Nanobody mutants against a GIY-YIG nuclease family protein

The target, a GIY-YIG nuclease family protein from Bacillota: MKTSSERKRELREQYKLMRPDMGIFAVICKPNSRYYLETTENLRGAMNSTEFKLNAGMHPKKALQKDWSEFGSEEFEIRILEQIEPDDMDESRAGYEDDLALLKIVWIERLTGENIELY

The starting nanobody: AVQLQASGGGFVQPGGSLRLSCAASGFTSIGDSLNWFRQAPGKEREFVSEISWVFGRTYYADSVKGRFTISRDNSKNTVYLQMNSLRAEDTATYYCAKAVRDILGRLIIDYWGQGTQVTVSS

Backbone model:
């Protein structure tokens, strides 16, 4: 029998997979459990670009680049943490900058509350 | 302590409307959310709607978009679910719940409130 938490996780995950491609992702260094966070209106594009920069030695976050080069890419996970849904009922809205900024604040507080170090 | 009390259920004809209320307290994290779920007899609980507690972003299951509206009155610590154009398939026990996300981004229901019955008879 699935627990209530497991069932709700499954329902939410299914719903998220049907949503548009914006939100927050992480590059996670497994050896030290350290997270790099980035928000974007194009999750797939930004995740691909980030991995390309790290492989080329060109990522602007120097501490992340150092660990990527030292540990190797196989010791990292690049993972979507949360997607957000555009407001279908308000097409007059310009961009989602404030929504993404607030999303990042939530994730910074969540991770630091769990003693996760950030890049 | 988290306290969640759903109310406002009842009997309604198809096409009718109801407004559910969830009196909620003990939400202290900016990442907390209040969620509505429902469970029809013989079925598993399913997601209906979510509102983030501090920032007010709303989400809806496809089956209720355009018909249901979630809202919050911060002055009374109450979340509402306005249900319009009700159908027989909306018949269920409706629950409000507090949710958080874990460090991997998985939605975890932290606390379930007691349910309220909605019956839409044809």
């Amino acid at each position: 029998m699935k627990t209530s938490s497991e069932r709700k996780r499954e329902l939410r995950e299914q719903y998220k997979l049907m949503r548009p491609d914006m939100g927050i992702f992480a590059v996670i260094c497994k050896p030290n459990s350290r997270y790099y966070l980035e928000t974007t209106e194009n999750l797939r594009g930004a995740m691909n670009s980030t991995e390309f920069k790290l492989n080329a030695g060109m990522h602007p976050k120097k501490a992340l680049q150092k660990d990527w080069s030292e540990f190797g890419s196989e010791e990292f996970e690049i993972r979507i943490l949360e997607q957000i849904e555009p407001d279908d009922m308000d097409e007059s809205r310009a961009g989602y900058e404030d929504d993404l900024a607030l999303l990042k604040i939530v994730w910074i507080e969540r991770l630091t509350g769990e003693n996760i170090e950030l890049y | 302590a988290v306290q969640l009390q759903a109310s406002g259920g009842g009997f309604v004809q198809p096409g009718g409307s109801l407004r559910l209320s969830c009196a909620a307290s003990g939400f202290t994290s900016i990442g907390d959310s209040l969620n509505w779920f429902r469970q029809a007899p013989g079925k598993e609980r399913e997601f209906v709607s979510e509102i983030s507690w501090v920032f007010g972003r709303t989400y809806y299951a496809d089956s209720v978009k355009g018909r249901f509206t979630i809202s919050r009155d911060n002055s009374k610590n109450t979340v509402y679910l306005q249900m319009n154009s009700l159908r027989a398939e909306d018949t269920a026990t409706y629950y409000c719940a507090k949710a958080v996300r874990d460090i991997l981004g998985r939605l975890i229901i932290d606390y379930w409130g007691q349910g309220t019955q909605v019956t839409v008879s044809s």

The site spans a target helix, from Asp99 to Glu114, and nearby strands and loops that include Tyr35 and Arg79 to Glu85. All three of the nanobody's binding loops, the CDRs, reach it. Numbering runs sequentially along each chain, without an antibody scheme, and residues are the nanobody's unless marked as the target's. Every structure and binding change here is computed, and none is confirmed by measurement.

1. Q: With lysine in place of Glu50 and aspartate in place of Arg101, the mutant binds about as well as the start. True or false? A: False; it is predicted to bind far worse. Arg101 in CDR3 forms a salt bridge with target Glu82 and lies against target Trp107, so aspartate plausibly turns attraction into repulsion. Glu50 in CDR2 has no lasting contact, but its mutation may also contribute.

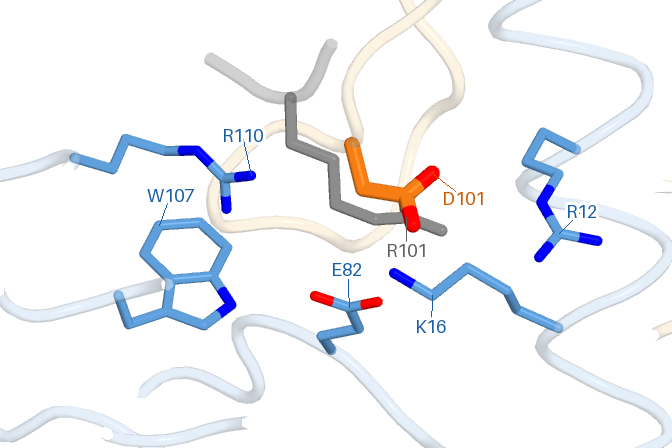
Aspartate (orange) in place of Arg101 (gray), overlaid on the earlier pose, with target Glu82, Trp107 and Arg110 (blue). Throughout, dashed lines are the polar contacts of just the one model drawn; only those that persist from model to model count as bonds in the text.

2. Q: Should glutamate in place of Gly31 and isoleucine in place of Leu104 keep, gain or lose binding? A: A heavy loss is expected. Gly31 in CDR1 grazes target Val106 and Arg110, while Leu104 in CDR3 rests on target Arg79. Glutamate adds bulk and charge, and isoleucine branches closer to the backbone, so either could spoil the fit.

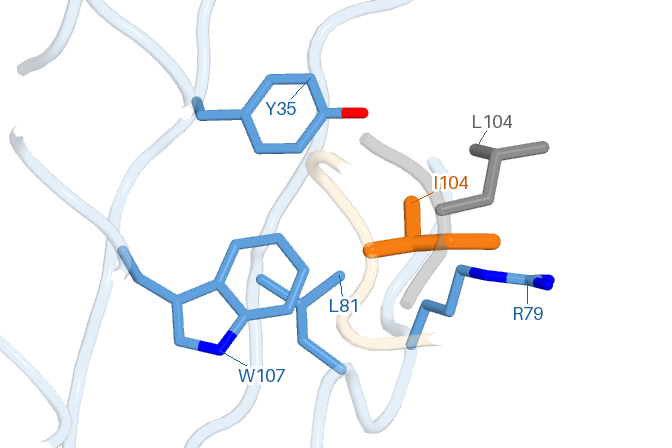
Isoleucine in place of Leu104, overlaid near target Tyr35, Arg79 and Leu81.

3. Q: Do tyrosine in place of Ile30 and methionine in place of Asp102 tighten the hold? A: Seemingly not; the modelled grip loosens greatly. Ile30 in CDR1 leans on target Glu109, where a ring may be too bulky. Asp102 in CDR3 only brushes target Trp107 and Arg110, though its charge may complement that arginine.

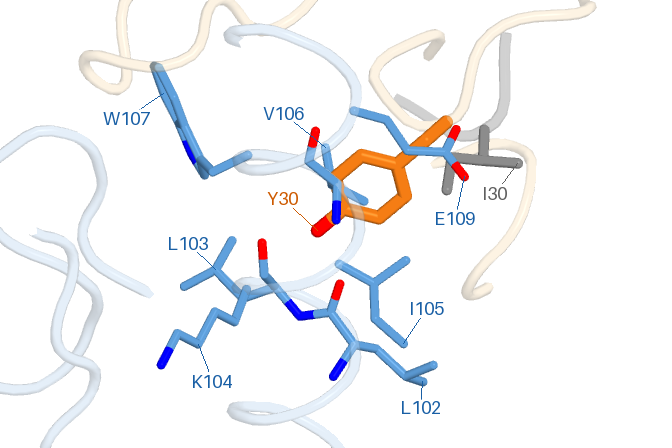
Tyrosine in place of Ile30, overlaid near target Ile105, Val106 and Glu109.

4. Q: Phenylalanine in place of Gly105 and glutamate in place of Arg106 would impair recognition. True? A: True, and severely, by prediction. Gly105 in CDR3 skims target Leu81 and Trp107, perhaps leaving no room for a ring. Arg106 has no regular partner, but reversing its charge may be costly near an acidic site.

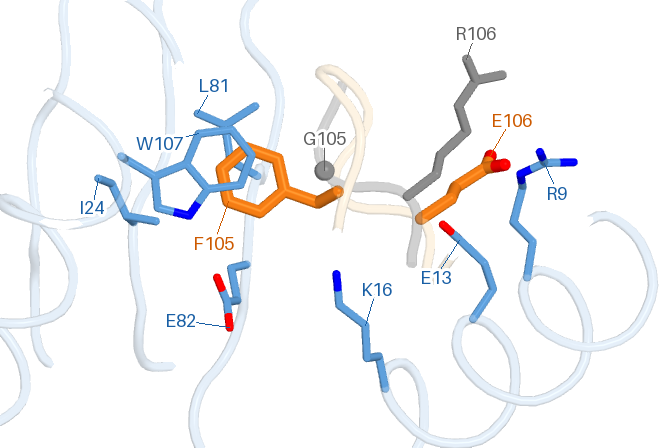
Phenylalanine and glutamate in place of Gly105 and Arg106, overlaid near target Leu81, Glu82 and Trp107.

5. Q: Would serine in place of Ile30 and arginine in place of Leu104 weaken binding? A: Yes, computed binding is far weaker. Serine offers target Glu109 less surface to rest against, and arginine would bring a like charge toward target Arg79. Either could explain the loss.

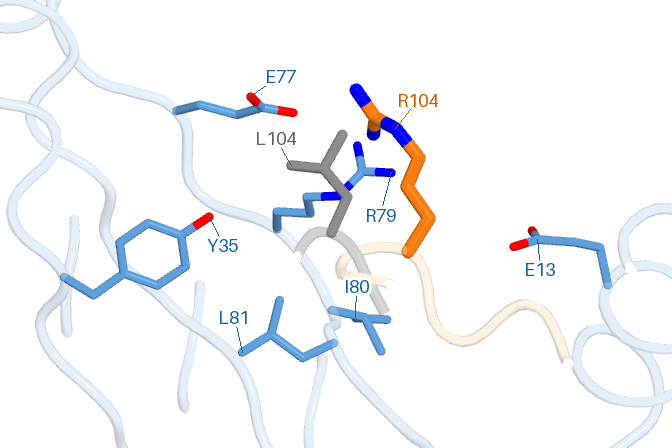
Arginine in place of Leu104, overlaid near target Tyr35, Glu77 and Arg79.

6. Q: Glutamine in place of Arg106 and aspartate in place of Leu107 leave binding about equal. True or false? A: False; predicted binding is far worse. Neither original CDR3 residue touches the target consistently, so the contacts do not explain this.

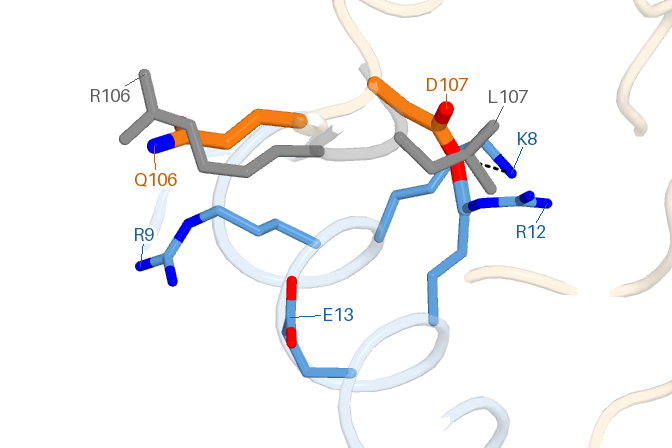
Glutamine and aspartate in place of Arg106 and Leu107, with target Arg9, Arg12 and Glu13.

7. Q: Can anyone say whether glycine in place of Glu50 and tryptophan in place of Ile108 keep, gain or lose binding? A: A large loss is expected. Again, neither original residue has a stable target contact, and the cause is unclear. The start remains the best design so far.

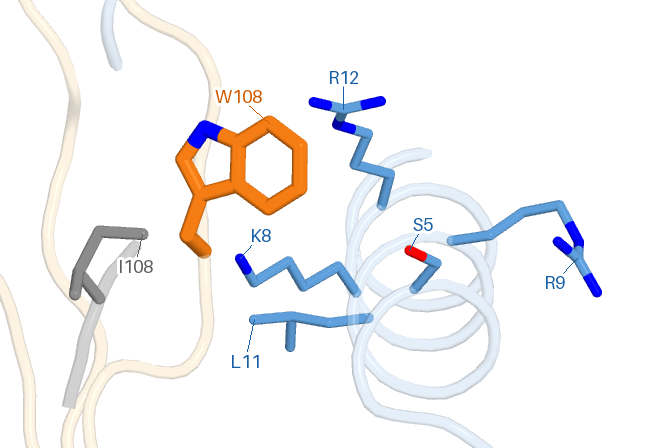
Tryptophan in place of Ile108, with target Lys8, Arg9 and Arg12.

8. Q: With leucine in place of Phe55 and glycine in place of Tyr59, does the mutant hold on more tightly? A: Seemingly yes; predicted binding improves, and both CDR2 mutations carry forward. Phe55 sits against target Leu102 and Val106, whereas Leu55 meets target Asp99, Leu102 and Leu103. Glycine gives up the tyrosine's faint contact with target Gln83, Ile84 and Glu85. The nanobody shifts, and Ile103 now reaches target Ile116. Removing two rings may let it settle better, but neither mutation can take the credit alone.

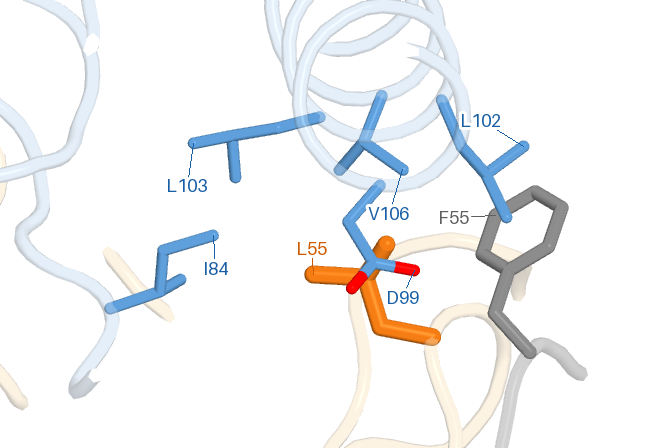
Leucine in place of Phe55, with target Asp99, Leu102, Leu103 and Val106.

9. Q: Asparagine in place of Val100 and proline in place of Ile103 would impair recognition. True? A: Not true; modelled recognition improves on the best design so far, and both CDR3 mutations carry forward. Val100 has no lasting contact, but the polar Asn100 hydrogen-bonds to target Arg110. Pro103 keeps isoleucine's backbone hydrogen bond to target Tyr35 and its contacts with target Leu111, Glu114 and Ile116. The gain may come from the new bond, a stiffer loop, or both.

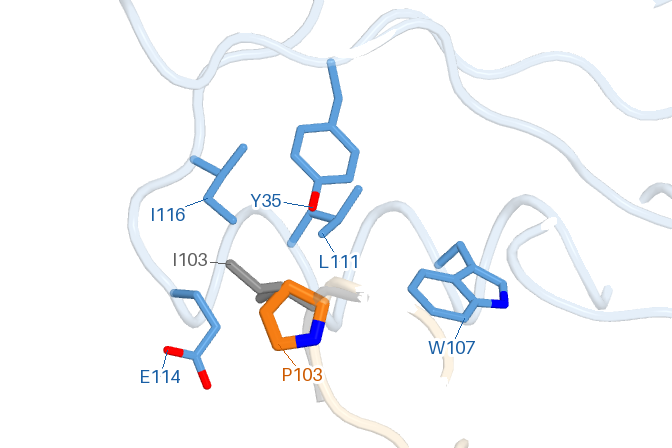
Proline in place of Ile103, with target Tyr35, Leu111, Glu114 and Ile116.

10. Q: With glutamine in place of Gly31 and tryptophan in place of Gly105, would the mutant bind less well than the best design so far? A: Yes, far less well, by prediction. Gly31 lightly touches target Val106 and Arg110, as Gly105 does target Leu81 and Trp107. One or both spots may need glycine's small size or backbone freedom.

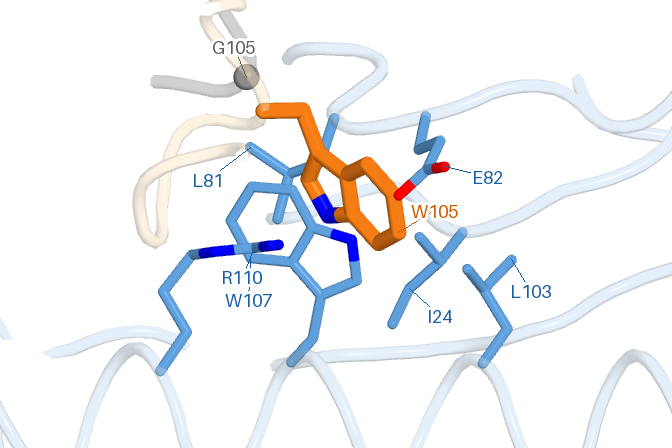
Tryptophan in place of Gly105, overlaid near target Leu81, Glu82 and Trp107.

11. Q: Glutamate in place of Arg101 and glutamine in place of Leu104 leave binding about the same. True or false? A: False; computed binding falls sharply. Glutamate would face target Glu82 with a like charge, forfeiting the salt bridge. Leu104 both rests on target Arg79 and makes a backbone hydrogen bond to it, and polar glutamine may sit there less comfortably.

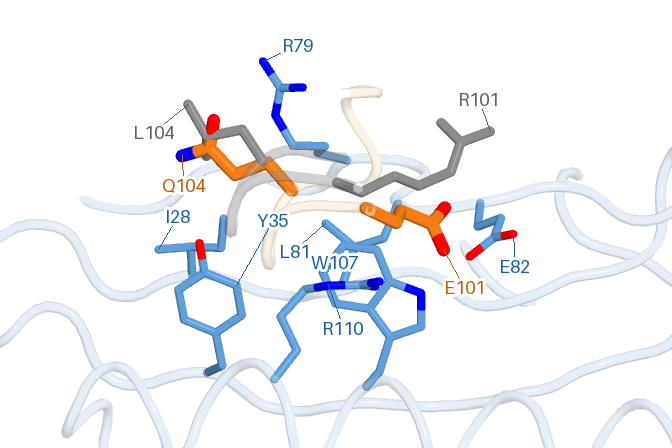
Glutamate and glutamine in place of Arg101 and Leu104, overlaid near target Arg79, Glu82 and Trp107.

12. Q: Do you expect methionine in place of both Asp102 and Leu104 to keep, gain or lose binding? A: The prediction is a steep loss. One mutation removes a negative charge near target Arg110. The other stays hydrophobic beside target Arg79 but is more flexible. Leucine's shape may matter, although Met102 also appears in mutant 3 and could account for both losses.

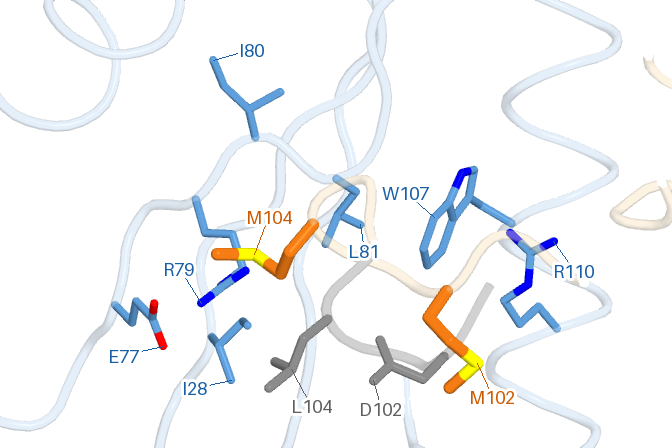
Methionine in place of Asp102 and Leu104, overlaid near target Arg79, Trp107 and Arg110.

13. Q: Do phenylalanine in place of Arg57 and histidine in place of Pro103 give a tighter hold? A: Seemingly not; the predicted grip is far looser. Arg57 in CDR2, salt-bridged to target Asp99 in the starting design, now lies against target Ile84, where a rigid ring may fit poorly. Histidine may be too polar or bulky for proline's niche by target Leu111 and Ile116.

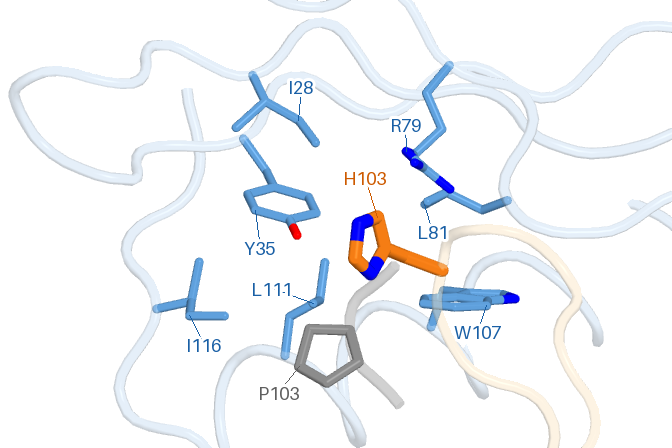
Histidine in place of Pro103, overlaid near target Tyr35, Leu111 and Ile116.

14. Q: Aspartate in place of Leu55 and tyrosine in place of Arg101 would impair recognition. True? A: True; modelled recognition suffers badly. Aspartate would put a charge where Leu55 meets the oily target Leu102. Tyrosine might still lie against target Trp107, but it cannot form a salt bridge with target Glu82.

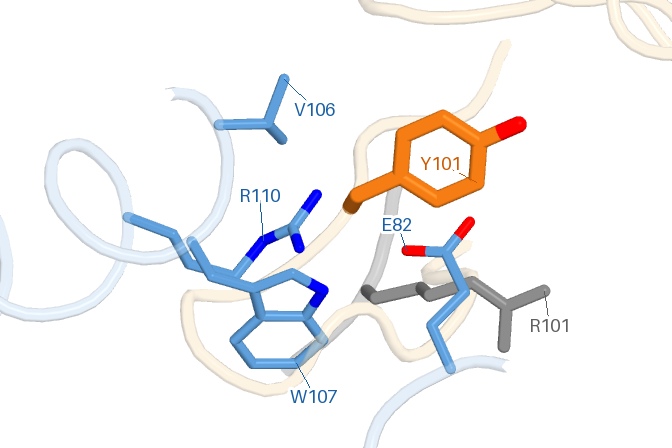
Tyrosine in place of Arg101, overlaid near target Glu82, Trp107 and Arg110.

15. Q: Would aspartate in place of Gly31 and glycine in place of Arg101 reduce binding? A: Yes, a large drop is predicted. Glycine removes the whole side chain that lies along target Glu82, Trp107 and Arg110. Aspartate may also crowd target Val106, so the blame cannot be divided.

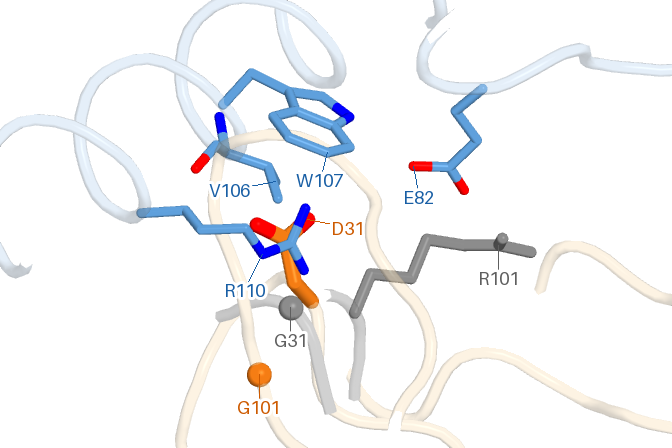
Aspartate and glycine in place of Gly31 and Arg101, overlaid near target Glu82, Val106 and Arg110.

16. Q: With leucine in place of Arg101 and proline in place of Gly105, the mutant roughly matches the best design so far. True or false? A: False; computed binding is far worse. Leucine offers hydrophobic surface but no charge for target Glu82, and proline may distort the loop beside target Leu81 and Trp107.

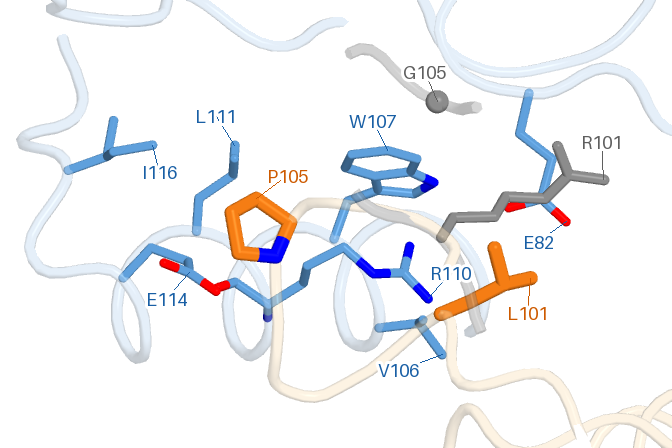
Leucine and proline in place of Arg101 and Gly105, overlaid near target Glu82, Trp107 and Arg110.

The best design overall is mutant 9, carrying Leu55, Gly59, Asn100 and Pro103: AVQLQASGGGFVQPGGSLRLSCAASGFTSIGDSLNWFRQAPGKEREFVSEISWVLGRTGYADSVKGRFTISRDNSKNTVYLQMNSLRAEDTATYYCAKANRDPLGRLIIDYWGQGTQVTVSS

It is predicted to bind far better than the start, with moderate confidence in its modelled interface.

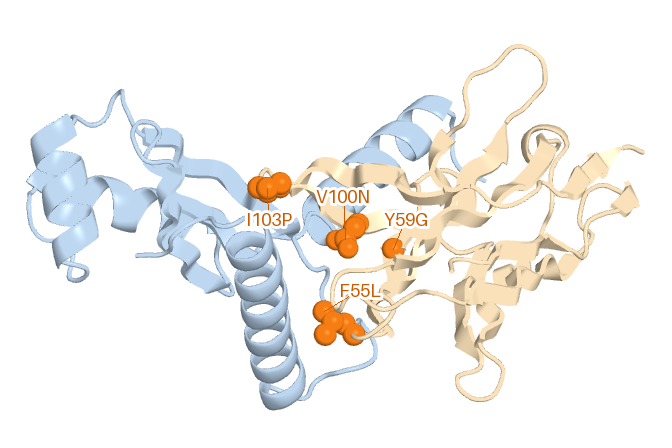
The final complex, target pale blue and nanobody pale orange, with side chains that differ from the start as orange spheres.

What does this target want from a binder? The answer is an inference, since mutations come in pairs and none of the losing mutants can be placed reliably on the target.

The predictions favor an interface led by CDR3. Position 100 suits a hydrogen-bonding side chain for target Arg110, and position 101 a long, positive arginine for target Glu82 and Trp107. Position 103 suits a compact nonpolar residue beside target Tyr35, Leu111 and Ile116, and position 104 a leucine against target Arg79. Aliphatic side chains at 30 and 55 cover the target helix, with Leu55 favored alongside Gly59, while Arg57 rests on target Ile84.

The predictions disfavor designs that replace Arg101 or Leu104, enlarge Gly31 or Gly105, or put an acid at 55. They also counsel care at Glu50, Asp102 and positions 106 to 108, where having little target contact does not mean a residue is free to change.